Side-chain swaps in a nanobody against a RimJ/RimL family N-acetyltransferase

The site on this RimJ/RimL family protein N-acetyltransferase from Actinomycetes poses a problem of mixed chemistry. Carboxylates and arginines lie among aromatic rings, prolines and aliphatic side chains. A binder has to cover nonpolar surface without stripping water from charged groups that it cannot pair.

Target sequence: MDSAVLRRWRHDDLAEVHGVVTEALPHLRPWMPWAAGDYPLDVAAEFLDLCDRNWRSGDAYTYAITVDGAIAGCISLERRIGPGGLEIGYWLHPDHTGRGLATTSTAALIDEAFALPGIDRVEIWHDAANTASQGVPQRLGFTCVDRRSATRGPKNSGDDGIDVIWRLSRPPQQ

Starting nanobody sequence: EVQLVESGGGLVQAGGSLRLSCVASGIRDYSPREAWYRQPPGNERDWVATIAGKKPEYADSVKGRFTVSRDNAKNTLYLQMNSLEPEDTATYYCWDMHRKIWGQGTLVTVSS

Here is the predicted structure of the unmutated complex.
Amino acid sequence: MDSAVLRRWRHDDLAEVHGVVTEALPHLRPWMPWAAGDYPLDVAAEFLDLCDRNWRSGDAYTYAITVDGAIAGCISLERRIGPGGLEIGYWLHPDHTGRGLATTSTAALIDEAFALPGIDRVEIWHDAANTASQGVPQRLGFTCVDRRSATRGPKNSGDDGIDVIWRLSRPPQQ
Amino acid sequence: EVQLVESGGGLVQAGGSLRLSCVASGIRDYSPREAWYRQPPGNERDWVATIAGKKPEYADSVKGRFTVSRDNAKNTLYLQMNSLEPEDTATYYCWDMHRKIWGQGTLVTVSS
Repeated sequence: MDSAVLRRWRHDDLAEVHGVVTEALPHLRPWMPWAAGDYPLDVAAEFLDLCDRNWRSGDAYTYAITVDGAIAGCISLERRIGPGGLEIGYWLHPDHTGRGLATTSTAALIDEAFALPGIDRVEIWHDAANTASQGVPQRLGFTCVDRRSATRGPKNSGDDGIDVIWRLSRPPQQ
Repeated sequence: EVQLVESGGGLVQAGGSLRLSCVASGIRDYSPREAWYRQPPGNERDWVATIAGKKPEYADSVKGRFTVSRDNAKNTLYLQMNSLEPEDTATYYCWDMHRKIWGQGTLVTVSS
């Protein structure tokens, strides 16, 4: 059983994240619009810079998923679903899929999200064709609250064009 | 709240030029992957150009005529459109890949 450690991205991750993403591109392209083209080193550098800026502004909290100190993927909390909500997004290098890393990493980010002031829900969105992605919210007790025509961007090559939306609400405080 | 606002559209004769701007408002910082799309009347939204880092990519129909660029200090994406043709008539939208948001669009009409 792999044990994941989440940490903030660092500028000295540049060479490693560039290599990991480049190896993962064929796996990611059907689902991730940023993976459709090449992933040159200056784009990797801008990703790391964006992570820092978003952390300072609160627009997103983006973590490296690591296994034994090596980058295995990425998971984030994103402020793009309206007031009180954070969207969880992730990707894994294909060598690290199917081992519970996405589920354990998502569970940790749920705790981080509800520690933030003003956050009352988290959501996971995936295209209906990406059936592998539904397992994470199912295992973590999310409710499927909607299935709708996708309007947040162009259709990725693997997409059906239907967003499936999963939600977990903050438990009442006692 | 983050919004993308396009400007610079209008009526232009064939052979003319226009420069579109897309400005992000609110608390959003610059995104490393931004794109231009266009929606001709009665048609689906079509890809025009993407900038990723400093490497632009273009749809075949606009190569050599359109140039995408970005001013990070102004948080502004540009589309320079030269040698415009009636087939370029469309509403032009900018798109932020990471935030998954569209602008409201700016209409370009190219008359023959």

All structures here, and every verdict on whether binding rises or falls, come from computation and have not been checked by experiment. Residues are numbered sequentially along each chain, without an antibody numbering scheme.

In the starting model, the binder's CDR1 meets target Trp34, Asp38, Glu46, Leu50 and Arg53, while CDR2 reaches target Asp38 and Asp42. CDR3 extends from target Pro33 and Trp34 to Asp59 and Arg80, and joins framework residues in covering target Thr151 to Pro154. Each trial applies its swaps to the template, meaning the best design so far, and is judged against it. Swaps always refer to binder residues.

1. The pair p.Gly53His/p.Arg99Tyr is about neutral in the calculation, so the starting design remains the template. In CDR3, Tyr99 trades the arginine's salt bridge with target Asp59 for a hydrogen bond and packing. In CDR2, His53 makes only glancing contact, as the glycine does. Binder His98 gains a hydrogen bond to target Asp59, while binder Arg33 lets go of target Trp34, so gains and losses may cancel.

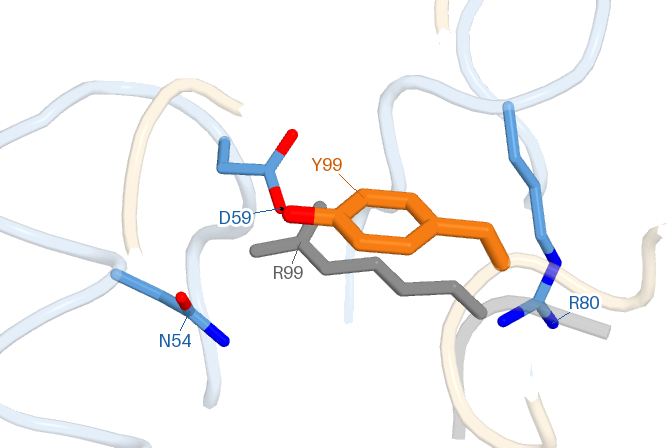
The p.Arg99Tyr swap, with the old side chain in gray, the new one in orange, and target Asn54, Asp59 and Arg80 in blue. In every panel, a dashed line is a polar contact in that particular model; a bond that most other predictions lack is treated as absent in the text.

2. The calculation strongly disfavors p.Ile27Phe/p.Lys100Ala. In the template, Ile27 of CDR1 has no lasting contact with the target, and Lys100 of CDR3 lies against target Arg80 and Arg152 despite their shared positive charge. Removing that charge might look attractive, but the variant cannot be placed reliably on the target, so contacts cannot explain the result.

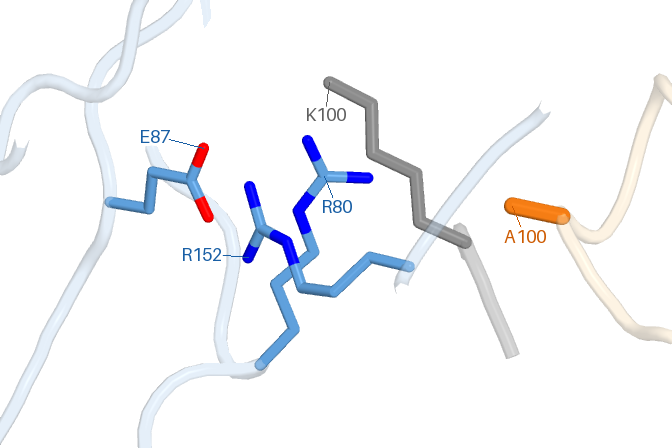
The site of p.Lys100Ala, with target Arg80, Glu87 and Arg152.

3. The combination p.Arg33Phe/p.His98Trp is favored by the calculation and becomes the template. Arg33 in CDR1 hydrogen-bonds to the backbone of target Trp34 and Asp38, whereas Phe33 rests against target Trp34, Tyr39 and Val43. In CDR3, Trp98 keeps the hydrogen bond from its backbone to target Arg80 and exchanges packing with target Leu50 for Trp34, Tyr39 and Phe47. Better coverage of this nonpolar patch probably helps, though neither swap can be credited alone.

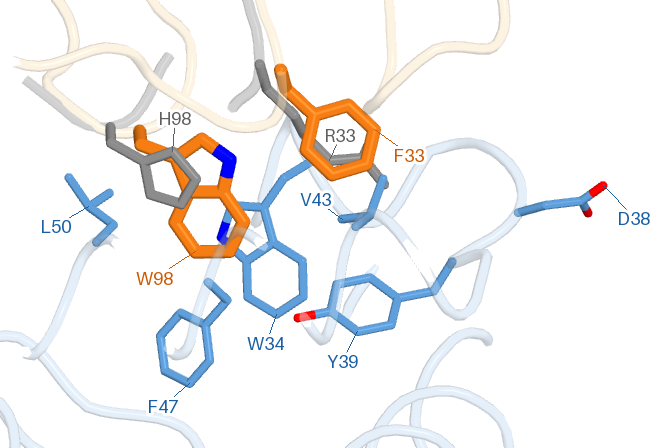
The p.Arg33Phe/p.His98Trp swaps among target Trp34, Asp38, Tyr39, Val43, Phe47 and Leu50.

4. With p.Ser31Tyr/p.Gly53Pro, the design is disfavored. Ser31 in CDR1 only brushes target Glu46, and the larger tyrosine finds no stable partner. Pro53 sits more closely against target Asp42 and Glu46 than glycine does, but binder Lys55 loses its salt bridge to target Asp38, and binder Phe33 leaves target Trp34 and Tyr39. The rigid proline may reshape CDR2 at its neighbors' expense.

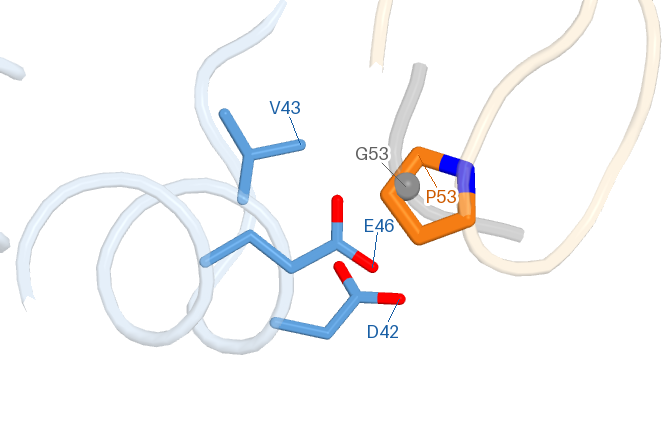
The p.Gly53Pro swap beside target Asp42, Val43 and Glu46.

5. The swaps p.Asp29Ile/p.Phe33Tyr are disfavored by the calculation. In CDR1, Ile29 touches target Leu50 and Arg53 but cannot reproduce the aspartate's salt bridge to that arginine. Tyr33 adds a hydrogen bond to the backbone of target Trp34 and loses contact with target Tyr39. Either the missing charge pair or a hydroxyl in nonpolar surroundings could be the cost.

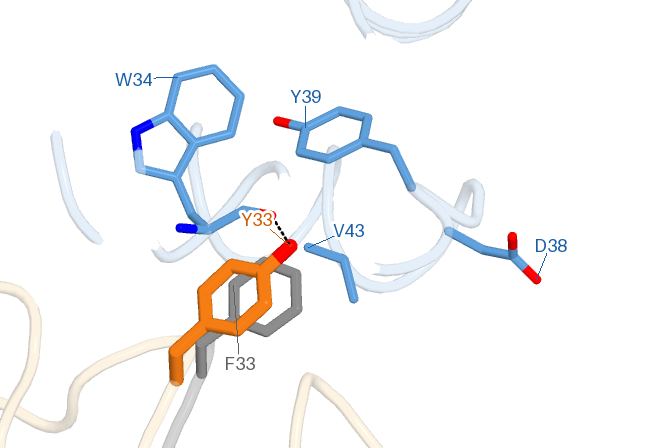
The p.Phe33Tyr swap with target Trp34, Asp38, Tyr39 and Val43.

6. The calculation disfavors p.Tyr30Ala/p.Arg99His. In the template, Tyr30 of CDR1 lies against target Glu46 and Arg53, and its backbone hydrogen-bonds to that arginine. Alanine keeps none of this. Binder Arg99 only grazes the target in this template, as does His99, which makes the lost tyrosine the likelier cause.

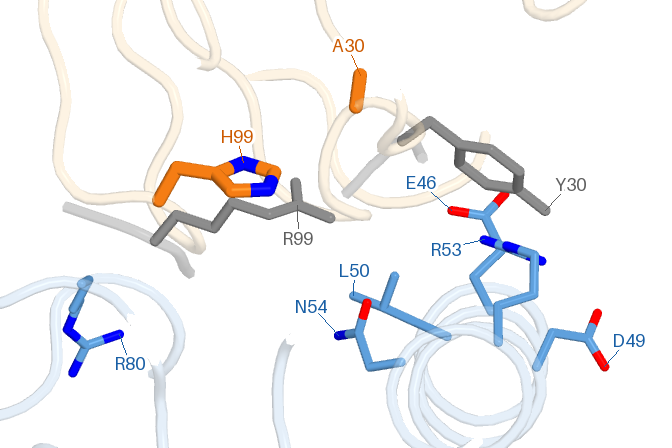
The p.Tyr30Ala/p.Arg99His swaps near target Glu46, Leu50, Arg53, Asn54 and Arg80.

7. The variant p.Tyr30Arg/p.Phe33Asp is disfavored. Arg30 holds no steady contact, perhaps because target Arg53 repels it. Asp33 merely skims target Trp34 and Val43, where phenylalanine packs. Both swaps replace a contacting ring with a charge that finds no partner, and either could account for the outcome.

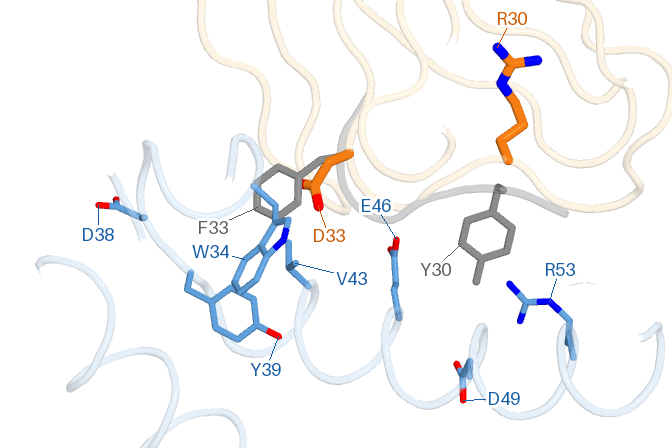
The p.Tyr30Arg/p.Phe33Asp swaps with target Trp34, Tyr39, Val43, Glu46 and Arg53.

8. The pair p.Asp29Pro/p.Gly53Asn is strongly disfavored by the calculation. Proline removes the carboxylate that pairs with target Arg53, and asparagine adds a side chain where glycine passes close to target Asp42, Val43 and Glu46. Both could alter loop shape, but no dependable model of the complex emerges to show the new contacts.

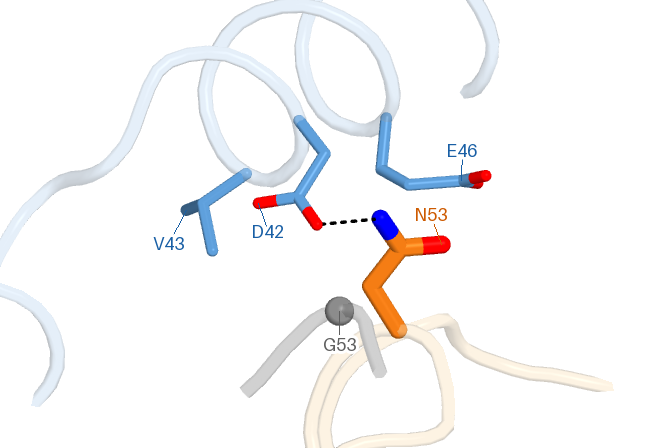
The site of p.Gly53Asn, with target Asp42, Val43 and Glu46.

9. For p.Tyr30His/p.Gly53Thr, the calculation is strongly unfavorable. Thr53 hydrogen-bonds to target Asp42 and also meets Val43 and Glu46. However, binder Lys54 and Lys55 lose their links to target Asp42 and Asp38, respectively, and His30 retains none of the tyrosine's contacts. The threonine's gains apparently fall well short of these losses.

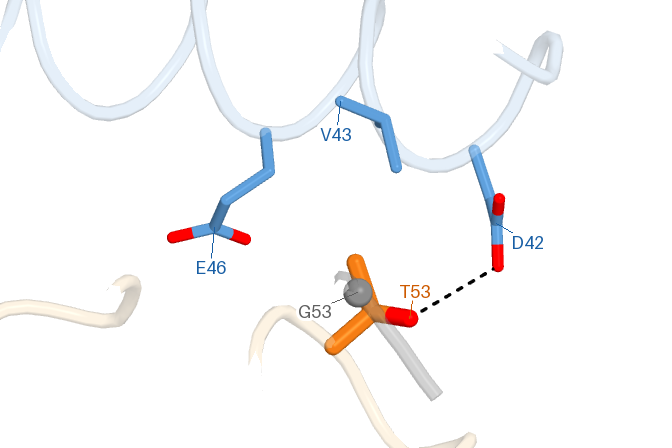
The p.Gly53Thr swap facing target Asp42, Val43 and Glu46.

10. The combination p.Asp29Trp/p.Gly53Asn is heavily disfavored. Tryptophan cannot form the template's salt bridge with target Arg53, but the variant's placement is too uncertain for its contacts to be read. Binder Asn53 is shared with trial 8, and so is the loss of Asp29, so their effects cannot be separated.

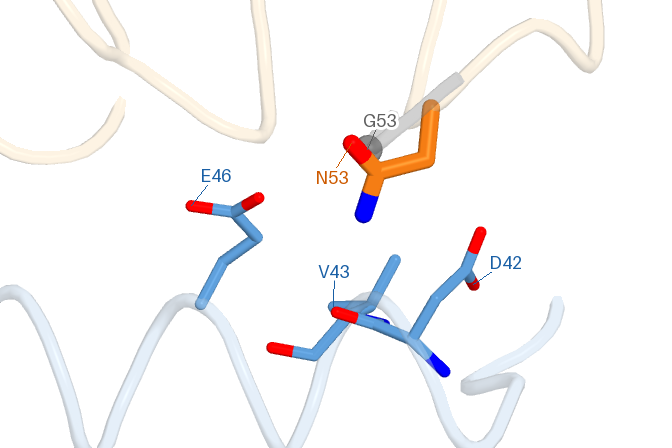
Target Asp42, Val43 and Glu46 around the position of p.Gly53Asn.

11. The calculation favors p.Trp98Gln/p.Arg99Tyr, and both swaps join Phe33 in the template. Gln98 gives up the tryptophan's aromatic packing, hydrogen-bonds to target Asn54 and keeps its backbone bond to target Arg80. Tyr99 replaces a loosely engaged arginine, lying against target Asp59 and hydrogen-bonding to it. The nanobody also shifts, so that its Phe33 leaves target Trp34 and Tyr39 for Glu46, Phe47 and Leu50. Neutral hydrogen-bonding groups seem to suit this polar part of the site. Since Tyr99 also appears in the neutral trial 1, any benefit from it may depend on the accompanying residues.

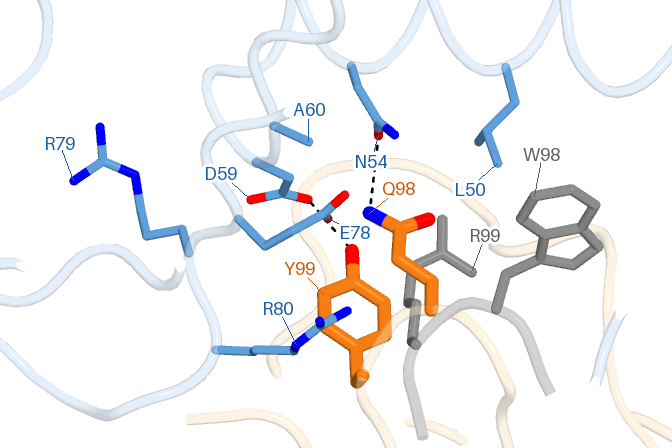
The p.Trp98Gln/p.Arg99Tyr swaps with target Leu50, Asn54, Asp59 and Arg80.

12. The single swap p.Lys55Arg is favored by the calculation and is carried into the template. Lys55 in CDR2 now contacts only target Pro40. Arginine keeps that contact and adds packing and a salt bridge with target Asp42. The charge is unchanged, so the predicted gain probably comes from the longer reach and broad hydrogen-bonding edge of the guanidinium group.

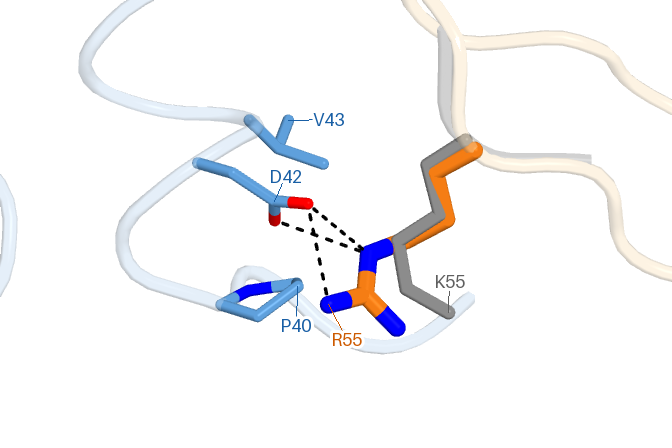
The p.Lys55Arg swap beside target Pro40, Asp42 and Val43.

13. With p.Tyr30Leu/p.Lys100Arg, the design is strongly disfavored. Leu30 scarcely reaches target Arg53, losing the tyrosine's packing and backbone hydrogen bond, and binder Phe33 slips off target Glu46 and Phe47. Arg100 sits against target Arg80 and Arg152 much as lysine does. The contacts point toward position 30, although a penalty from Arg100 cannot be excluded.

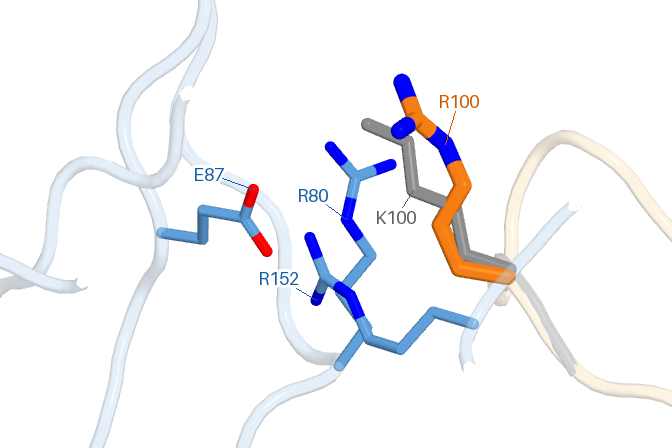
The p.Lys100Arg swap with target Arg80, Glu87 and Arg152.

14. On its own, p.Tyr30Gly is strongly disfavored by the calculation. Packing and hydrogen bonding with target Arg53 dwindle to a faint touch, and a new contact between binder Phe33 and target Val43 does not compensate. This trial isolates position 30. The tyrosine ring plausibly offers the arginine a broad surface while steadying the loop for the backbone bond, a role that alanine, arginine, histidine and leucine also leave unfilled.

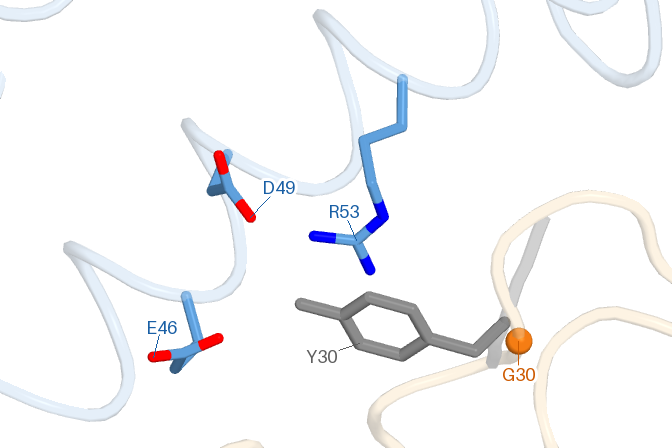
The p.Tyr30Gly swap near target Glu46, Asp49 and Arg53.

15. The calculation heavily disfavors p.Pro32Arg/p.Gly53Thr. In CDR1, Arg32 keeps the proline's contacts with target Glu46 and Leu50 and adds Phe47. Thr53 meets target Val43 and Glu46, where glycine makes little contact. Meanwhile binder Phe33 loses its packing against target Glu46, Phe47 and Leu50, which suggests that the added bulk displaces a better-suited neighbor.

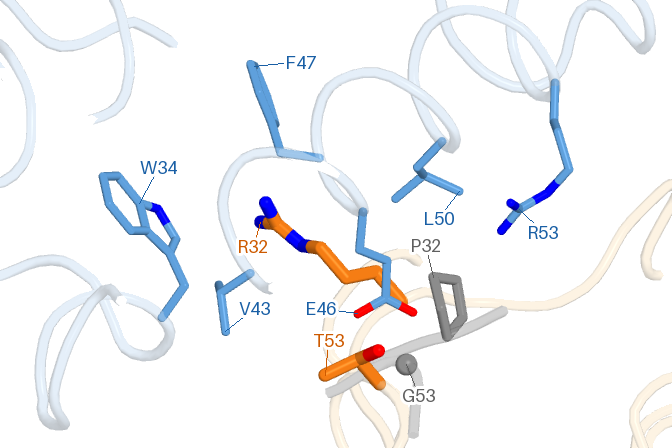
The p.Pro32Arg/p.Gly53Thr swaps with target Val43, Glu46, Phe47 and Leu50.

16. The pair p.Pro32Phe/p.Ala52Trp is disfavored. Phe32 touches target Glu46 and Leu50, as proline does. In CDR2, Ala52 contacts only target Val43, whereas Trp52 also reaches Trp34 and Tyr39. Binder Phe33 again leaves target Glu46, Phe47 and Leu50, this time for Trp34, so the larger rings may disturb more useful packing than they add.

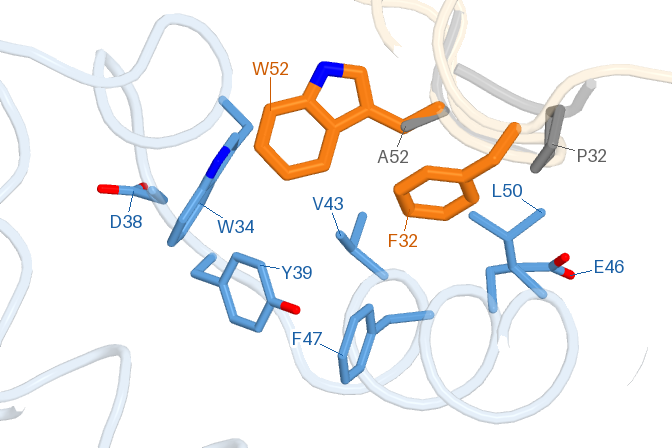
The p.Pro32Phe/p.Ala52Trp swaps among target Trp34, Tyr39, Val43, Glu46, Phe47 and Leu50.

17. The single swap p.Phe33His is disfavored by the calculation. Phenylalanine lies against target Glu46, Phe47 and Leu50, while histidine only brushes Glu46. A smaller, more polar ring appears to be a poorer match for this largely hydrophobic surface.

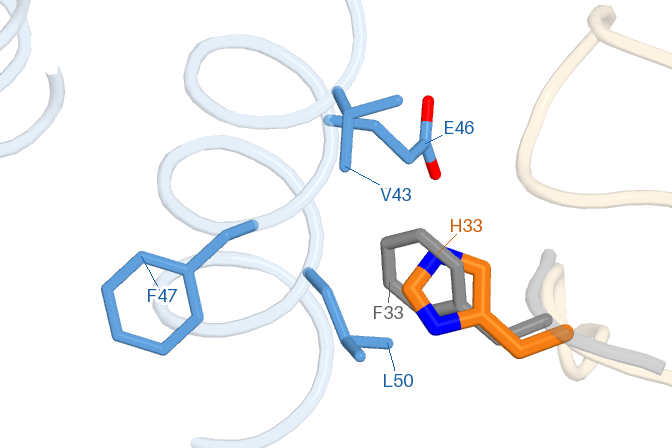
The p.Phe33His swap with target Val43, Glu46, Phe47 and Leu50.

The best design overall is the template from trial 12, which carries p.Arg33Phe/p.Lys55Arg/p.His98Gln/p.Arg99Tyr relative to the start. The calculation strongly favors it over the starting nanobody, and its interface is predicted with confidence.

Final nanobody sequence: EVQLVESGGGLVQAGGSLRLSCVASGIRDYSPFEAWYRQPPGNERDWVATIAGKRPEYADSVKGRFTVSRDNAKNTLYLQMNSLEPEDTATYYCWDMQYKIWGQGTLVTVSS

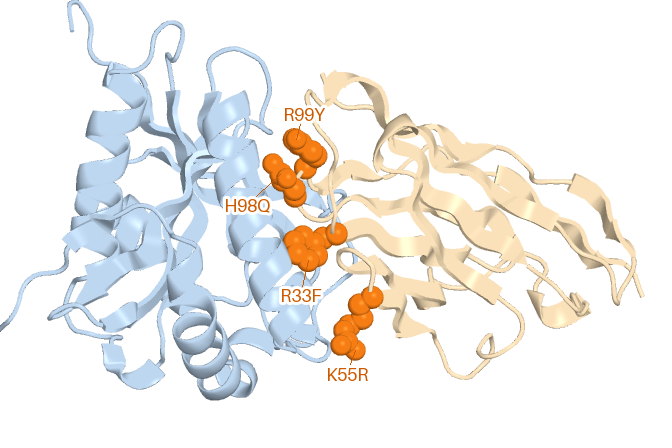
The whole final complex, with the target in pale blue, the binder in pale orange and the side chains that differ from the start as orange spheres.

Against this target, the predictions favor aromatic packing from CDR1, supported by polar contacts from the other loops. Single swaps give the clearest evidence: tyrosine at binder position 30 against target Arg53, phenylalanine at 33 against target Glu46, Phe47 and Leu50, and arginine at 55 to pair with target Asp42. Binder Gln98 and Tyr99 are favored together, as hydrogen-bond partners for target Asn54 and Asp59. Binder Tyr37, Trp95 and Trp102 cover the region around target Pro154, and binder Met97 meets target Trp34, but these positions are untested.

The predictions argue against replacing binder Tyr30, putting a more polar residue at 33, or crowding that ring with bulk at 32 and 52. No trial that replaces binder Asp29, Gly53 or Lys100 is favored either, although each is changed only alongside another swap. Added contact often accompanies weaker predicted binding here, so judge each swap by what its neighbors lose as well as by what it gains.